# Side-chain swaps in a nanobody against a C-deglycosylation enzyme beta subunit

The starting design was a 116-residue nanobody set against a loop-rich surface of its target, the beta subunit of a C-deglycosylation enzyme from Pseudomonadota. All structures and outcomes were computed rather than measured.

Target sequence: MMDNKMIVEGSLQSVDGGFSFLGRLPYYRGLGLSMIEDIQVTVDGELQPREAVRFSVRGKTYTLDEMETVYDNRWNFGEKAQIIVLNGGLSAGNHTITFAVRNRVSYLPFVPTTKDTKELALAA

Starting nanobody: QLQLVESGGGLVQAGGSMRLSCAASGSIDYDVMGWHRQAPGKQRELVAAIYDEQIYYDDSVKGRFTISRDNTKNTVYLQMNSLKVEDTAVYYCARAELDHPDEPYWGQGTQVTVSS

Predicted starting complex, target first:
């Protein structure tokens, strides 16, 4: 399935205050940013706080709360967005990352979710 | 234009089984597919939905109905077992695109009648 191609291999890196990786959307029509209910990042089995997650595409960076009202920007198919987690950082070495994009569909009693899990290396 | 064509409906005795099919004219990959039903004088209600491997069932059909799909045939199925008279309704296939989820595509419906 295309969901196993969401995390870009080799993209794990340190940033100020945390880490980041690159994500692709497997949905070929793309997705307006306001349609994203949630992005969940799990590192080595530990779910990261929502408030620590940032989404960045084409030079614009958002908190997940900000994205709820972004009606004029999109995540295009194949486009690599930077997913930032401000958790204080990760040690060098291998980490298991689960990346889940949860979609807003107001008439459904569940939240359609697309996810990928990969081991990524963080260089020293 | 996307078209959805339901089939498999008809008359069945209570306790019986029936399988509905919904053939889409185009790809249903990464769409929310669902079955809704409308009994006479009632509002249309969601029965089951599927997105990737995530499945929802209304409480009234859990354990009796199974939704599934075959993406190679762009087809969604509803297997209905242990049918009850209250399952009598027109069953509609629905497709929601994640980018425009408030504007689902509807089939024309197929009648399911469960006799006692």
């Amino acid at each position: 399935m295309m969901d196993n191609k969401m995390i870009v291999e080799g993209s794990l890196q340190s940033v100020d205050g945390g880490f980041s990786f690159l994500g692709r959307l497997p949905y070929y029509r793309g997705l307006g940013l306001s349609m994203i209910e949630d992005i969940q990042v799990t590192v080595d089995g530990e779910l990261q706080p929502r408030e620590a997650v940032r989404f960045s595409v084409r030079g614009k960076t958002y908190t997940l709360d900000e994205m709820e009202t972004v009606y004029d920007n999109r995540w295009n198919f194949g486009e690599k967005a930077q997913i930032i987690v401000l958790n204080g950082g990760l040690s060098a070495g291998n980490h298991t990352i689960t990346f889940a994009v949860r979609n807003r569909v107001s008439y459904l009693p569940f939240v359609p979710t697309t996810k990928d899990t990969k081991e990524l290396a963080l260089a020293a | 234009q996307l078209q959805l064509v339901e089939s498999g409906g008809g008359l069945v005795q209570a306790g019986g089984s029936m399988r509905l099919s919904c053939a889409a004219s185009g790809s249903i990959d990464y769409d929310v597919m669902g079955w809704h039903r409308q009994a006479p004088g009632k509002q249309r209600e969601l029965v089951a939905a599927i997105y990737d491997e995530q499945i929802y069932y209304d409480d009234s059909v859990k354990g009796r109905f199974t939704i599934s799909r075959d993406n190679t045939k762009n087809t969604v199925y509803l297997q209905m077992n242990s049918l009850k008279v209250e399952d009598t309704a027109v069953y509609y296939c629905a497709r929601a695109e994640l980018d425009h989820p408030d504007e689902p595509y509807w089939g024309q419906g197929t009648q399911v009648t469960v006799s006692s």

Residues were numbered sequentially along each chain, without an antibody scheme. CDR1 lay against the target's N-terminus and its P26, Y27 and R29, while CDR2 followed the target from P109 to T114. CDR3 reached target Y27, R29, M35, N103, V105 and S106, and framework residue L46 touched target P109.

## Y30P

Binder Y30, in CDR1, rested against target M1, M2, P26 and Y27 and hydrogen-bonded to the backbone of M2 and D3. The predicted outcome of Y30P was a large loss of binding. The design had no reliable placement, plausibly because proline removed a broad aromatic surface and constrained the loop.

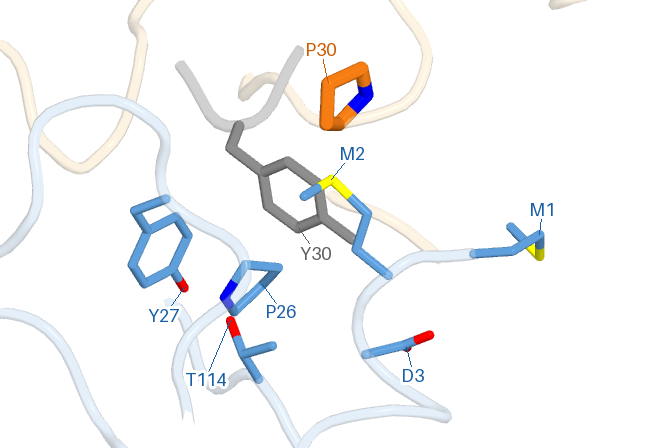
Y30P near target M1, M2, P26 and Y27, with the old side chain gray, the new one orange and target residues blue. These views use one predicted model apiece and draw its polar contacts as dashes; the text goes by what most predictions agree on, which may be fewer bonds.

## Y30L, Y56S and E97L

Alongside Y30, this design changed binder Y56, which touched target P109 and F110, and binder E97, which formed a salt bridge with target R29. Given these swaps, the nanobody was expected to bind far worse. Its position was uncertain, and losing either ring or the charge pair could have contributed.

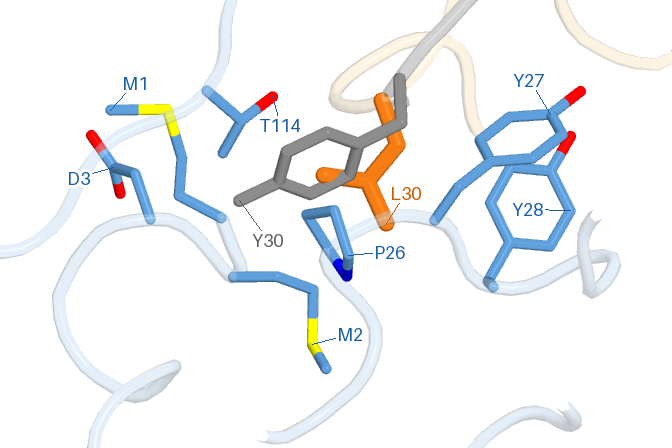
Y30L beside target M1, M2, P26 and Y27.

## A49T, D52P and D102Q

Binder A49 touched target F110, binder D52 sat near the like-charged target D3, and binder D102 hydrogen-bonded to target S106. Relative to the running best, the swaps were predicted to strongly disfavor complex formation. No dependable arrangement emerged, so contacts could not identify the cause.

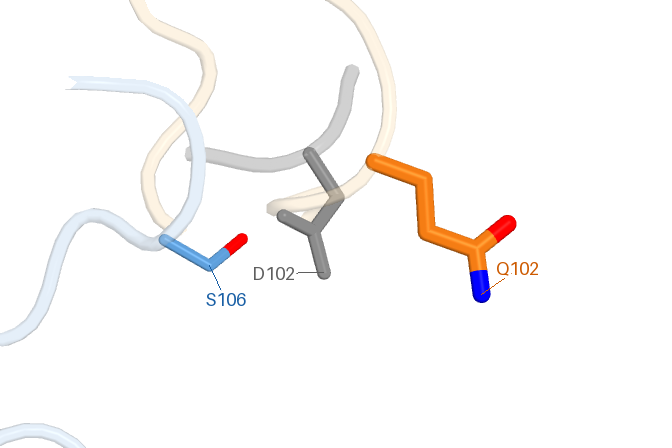
D102Q near target S106, with the variant laid onto the earlier pose.

## Y51T

In CDR2, binder Y51 lay against target F110, P112 and T113 and hydrogen-bonded to T114. With threonine, predicted binding was weaker than for the running best. The new contacts were unresolved, but threonine was probably too short to span the same patch.

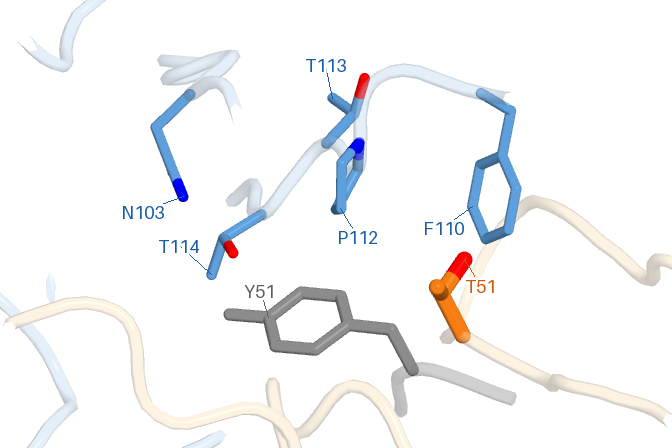
Y51T among target F110, P112, T113 and T114.

## V32Y, Q54R and P101T

Binder V32 touched target L108 and P112, binder Q54 hydrogen-bonded to the backbone of target T113, and binder P101 met target M35 and V105. The variant looked like a far worse binder in the prediction. It found no settled position; crowding by tyrosine or arginine was possible, though no swap was isolated.

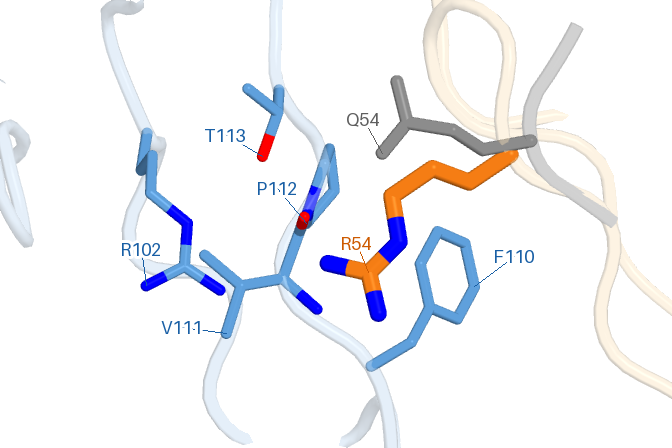
Q54R laid onto the earlier pose, near target F110, V111, P112 and T113.

## L98V

Binder L98, in CDR3, contacted target Y27 and N103, with a backbone hydrogen bond to Y27. The computed outcome of L98V was no real change in binding, and the swap was not kept. Valine lost the hydrogen bond but still touched both residues, suggesting that a smaller hydrophobic group sufficed. Binder Y30 also lost its bonds to the target's N-terminal backbone, which therefore seemed dispensable.

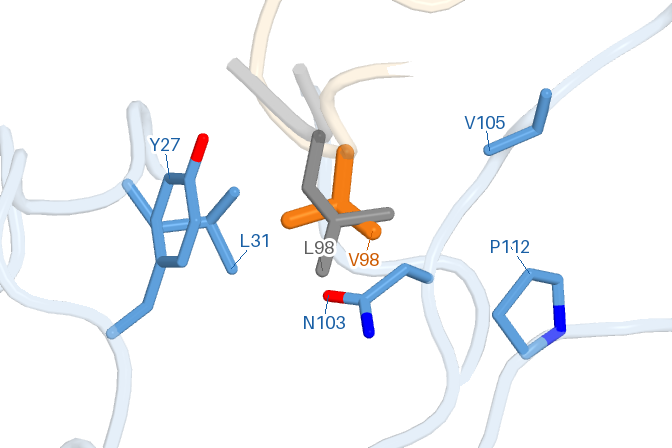
L98V beside target Y27, L31, N103 and V105.

## Y51E

This swap replaced the binder ring that covered target F110, P112 and T113. Given glutamate there, the nanobody was expected to bind far worse. It could not be placed reliably. The penalty exceeded that of threonine, perhaps because a charge is costly to bury beside phenylalanine and proline.

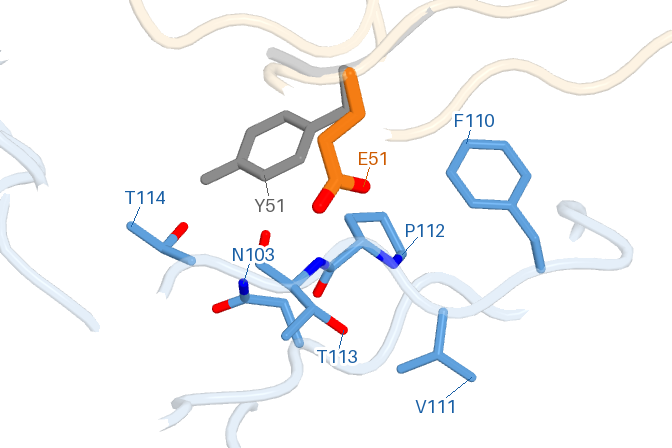
Y51E laid onto the earlier pose, near target F110, P112, T113 and T114.

## V32M

Binder V32 sat against the nonpolar target residues L108 and P112. Relative to the running best, methionine seemed to disfavor the modelled complex. No clear geometry resulted, although a longer, more flexible side chain may have fitted less easily than compact valine.

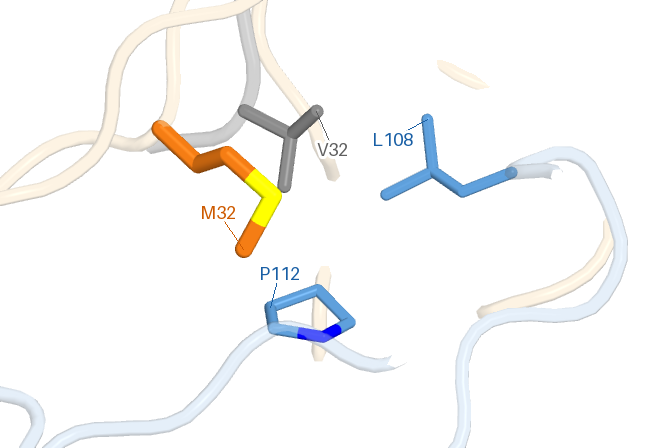
V32M next to target L108 and P112.

## Y30G

Glycine removed the binder side chain that lay across target M1, M2, P26 and Y27. Predicted binding was greatly weakened. The placement was again uncertain, and similar results with flexible glycine and rigid proline pointed to the missing tyrosine as the shared cause.

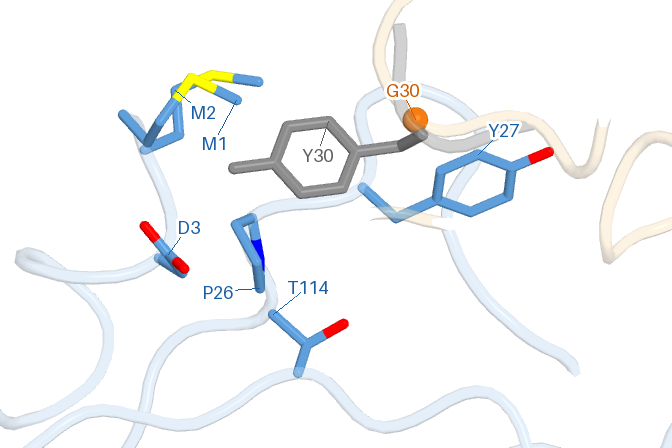
Y30G laid onto the earlier pose, near target M1, M2, P26 and Y27.

## Q54F

Binder Q54 touched target T113 and hydrogen-bonded to its backbone. The modelled Q54F variant looked like a far worse binder than the running best. Its contacts could not be assigned, but a bulky ring unable to form that hydrogen bond probably suited the target strand poorly.

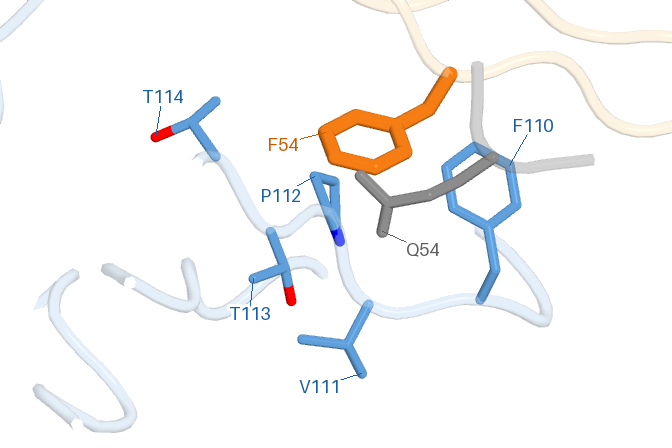
Q54F beside target F110, V111, P112 and T113.

## D31E

Binder D31, in CDR1, formed a salt bridge with target R29. The predicted outcome of D31E was a gain in binding, and this design became the running best. Glutamate gave up the salt bridge, instead contacting and hydrogen-bonding to target Y27 and Y28, while binder P104 gained contact with target Y107. The extra methylene may have let the acid reach better partners, although this did not show that an acid was needed.

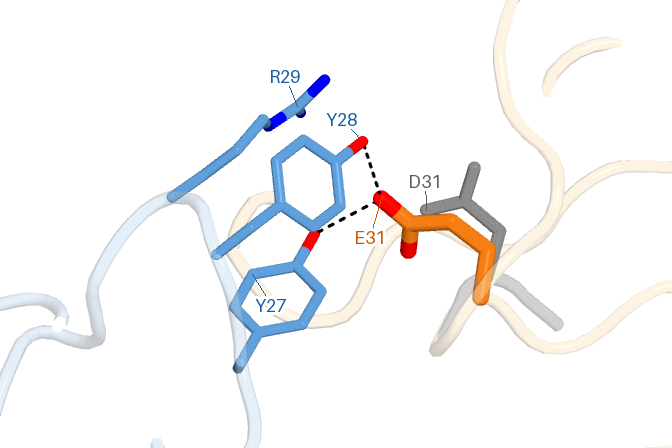
D31E with target Y27, Y28 and R29.

## P101G

In the new running best, binder P101 touched target M35. Given glycine, the nanobody was expected to bind about as well, and proline was retained. Glycine made no lasting target contact, while binder Y30 picked up target D3 and binder L46 reached target Y107. The proline contact was presumably minor or offset by these gains.

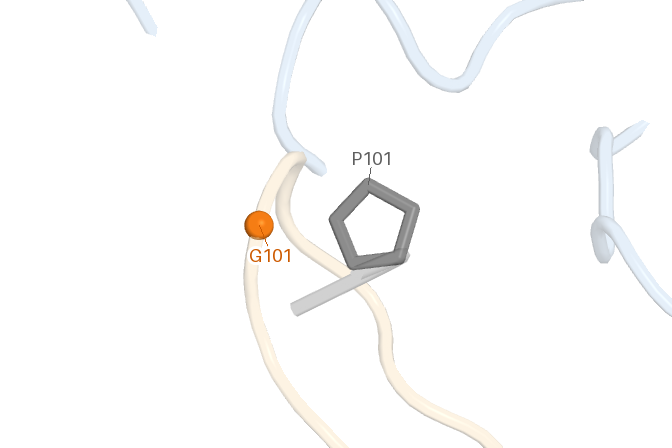
P101G with the old binder laid onto the new pose and no target residue close enough to draw.

## E31V, A96I and H100D

Binder E31 hydrogen-bonded to target Y27 and Y28, binder A96 touched target Y107, and binder H100 grazed target R29 and Y107. Relative to the running best, the swaps were predicted to strongly favor complex formation, and all three were carried forward.

Binder I96 contacted target L108 as well as Y107. Binder V31 only brushed target Y27 and Y28, and binder D100 stayed at the edge of target R29. Added hydrophobic contact and negative charge near the arginine might both have helped, but their shares could not be separated. The glutamate's hydrogen bonds were evidently expendable in this combination.

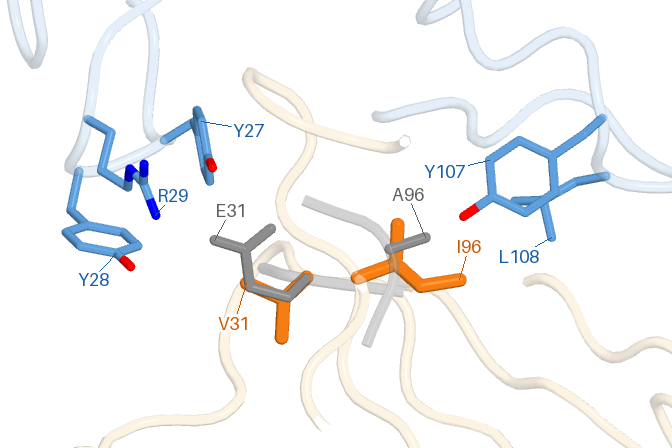
E31V and A96I with target Y27, Y28, R29, Y107 and L108.

## Y30W, Y56M and E97L

Binder Y30 now touched target K5, P26, Y27 and T114, and binder Y56 covered target P109 and F110. Binder E97 hydrogen-bonded to target Y27 and Y28 and paired with R29. With the three swaps, computed binding was greatly weakened.

Tryptophan spread over more of the target, and methionine kept the old partners. Leucine still touched target Y28 and R29 and made a backbone hydrogen bond to Y107, but lacked the acid's salt bridge and hydrogen bonds. That loss was one plausible cause; broader contact did not ensure a better design.

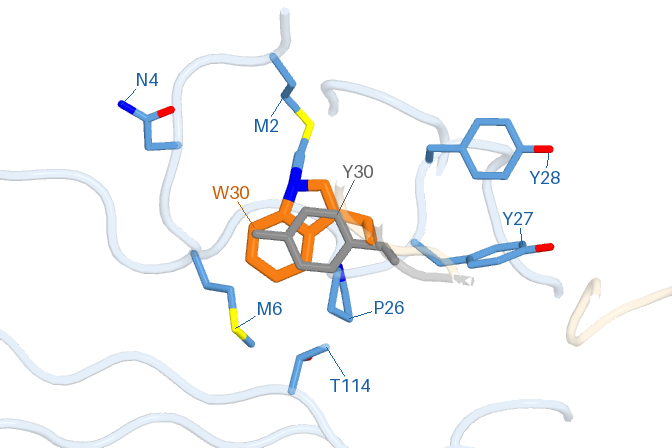
Y30W among target M2, M6, P26, Y27, Y28 and T114.

## D29Q, V31T and D52L

Binder D29 had no persistent target contact, and binder V31 skimmed target Y27 and Y28. Binder D52 formed a salt bridge with target K5 and a hydrogen bond to the backbone of K115. The variant looked like a better binder in the prediction and became the running best.

Binder L52 settled against target D3, P26 and T114, binder T31 met target Y28, and binder Q29 remained unengaged. Binder Y30 gained target F77 and a backbone-to-backbone hydrogen bond with Y28, while binder V32 left target L108 and P112. A closer fit around target P26 to Y28 may have outweighed the lost salt bridge, though no single swap could be credited.

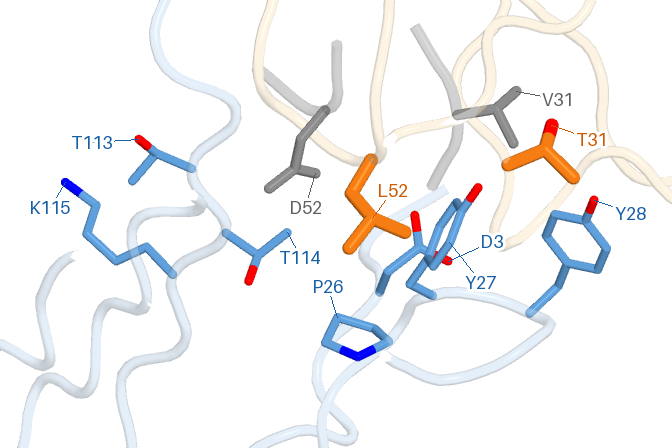
D52L and V31T with target D3, P26, Y28 and T114.

## Y51F, E97D and P101S

Binder Y51 hydrogen-bonded to the backbone of target P26, binder E97 engaged target Y27, Y28, R29 and Y107, and binder P101 touched target Y107. The predicted outcome of these swaps was a loss of binding.

Phenylalanine stayed against target P112 and T114 but lost the bond to P26. Aspartate kept the salt bridge without the hydrogen bonds to target Y27 and Y28, and serine made no stable contact. Since glycine had earlier been tolerated at binder position 101, the missing hydroxyl and shortened acid seemed the likelier causes.

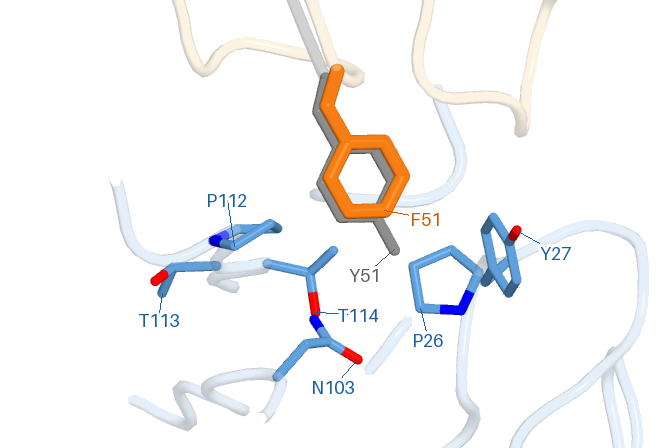
Y51F beside target P26, Y27, P112 and T114.

## Y30R, Y56E and D99L

Binder Y30 lay against target P26, Y27, Y28 and F77, and binder Y56 against target P109 and F110. Binder D99 paired with target R29 and contacted L31 and Y107. Given these swaps, the nanobody was expected to bind far worse. No trustworthy complex emerged, possibly because charges replaced rings at largely nonpolar patches while a salt bridge was removed.

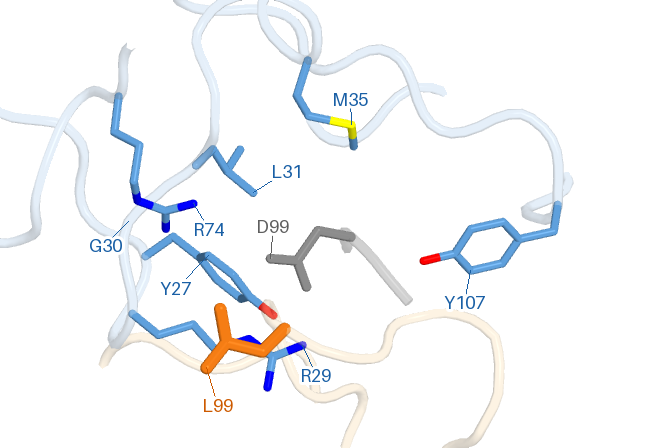
D99L laid onto the earlier pose, near target R29, L31 and Y107.

## E53L, Y56P and E97R

Binder E53 made only glancing contact with target D3, binder Y56 covered target P109 and F110, and binder E97 paired with target R29. Relative to the running best, the swaps seemed to strongly disfavor the modelled complex. Its geometry was unresolved. Arginine could have repelled target R29, and proline could have distorted CDR2.

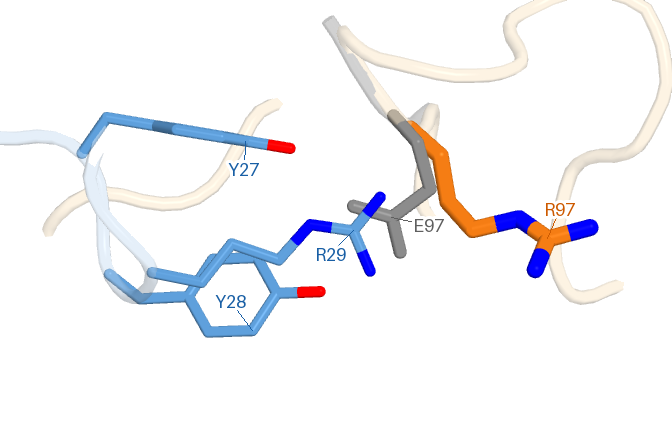
E97R laid onto the earlier pose, near target Y27, Y28 and R29.

## L52I, Q54Y and R95S

Binder L52 touched target D3, P26 and T114. Binder Q54 hydrogen-bonded to the backbone of target V111 and T113, and binder R95 to target Y28. With these swaps, predicted binding was greatly weakened, and the running best stood. The design lacked a dependable placement. The result echoed Q54F and suggested that a ring was unsuitable there, although the other swaps may have contributed.

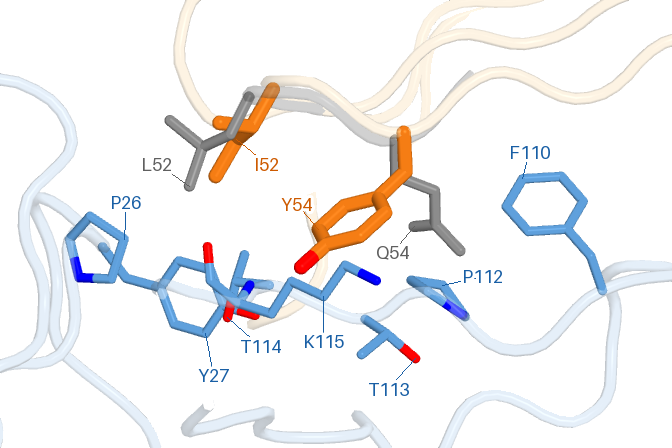
Q54Y and L52I with target P26, F110, P112, T113 and T114.

## The best design and what the predictions favored

The best design carried D29Q, D31T, D52L, A96I and H100D relative to the start. It was predicted to bind far better than the starting nanobody, with a confidently modelled interface.

Final sequence: QLQLVESGGGLVQAGGSMRLSCAASGSIQYTVMGWHRQAPGKQRELVAAIYLEQIYYDDSVKGRFTISRDNTKNTVYLQMNSLKVEDTAVYYCARIELDDPDEPYWGQGTQVTVSS

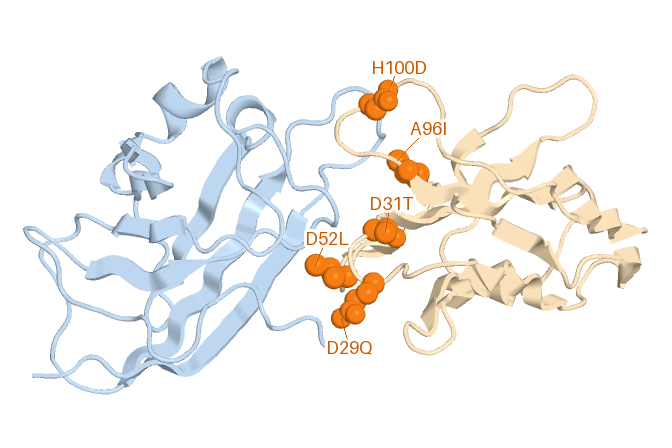
The whole final complex, with the target pale blue, the binder pale orange and side chains that differ from the start as orange spheres.

The predictions favored a binder that held two target segments, P26 to L31 and Y107 to T114. Tyrosine was preferred at binder position 30, against target P26, Y27, Y28 and F77, and at binder position 51, where it combined ring contact with a hydrogen bond. Glutamine at binder position 54 suited the target backbone at V111 and T113. Single swaps supported all three preferences.

Evidence from combined swaps was less direct. It favored binder Y56 over target P109 and F110, hydrophobic side chains at binder positions 52 and 96, and the binder acids E97 and D99 around target R29. Binder position 31 accepted several side chains, while valine at 98 and glycine at 101 were tolerated when tried.

The predictions argued against removing the binder's interface tyrosines or replacing them with charges, against bulkier residues at binder positions 32 and 54, and against nonpolar or positive replacements for the acids facing target R29.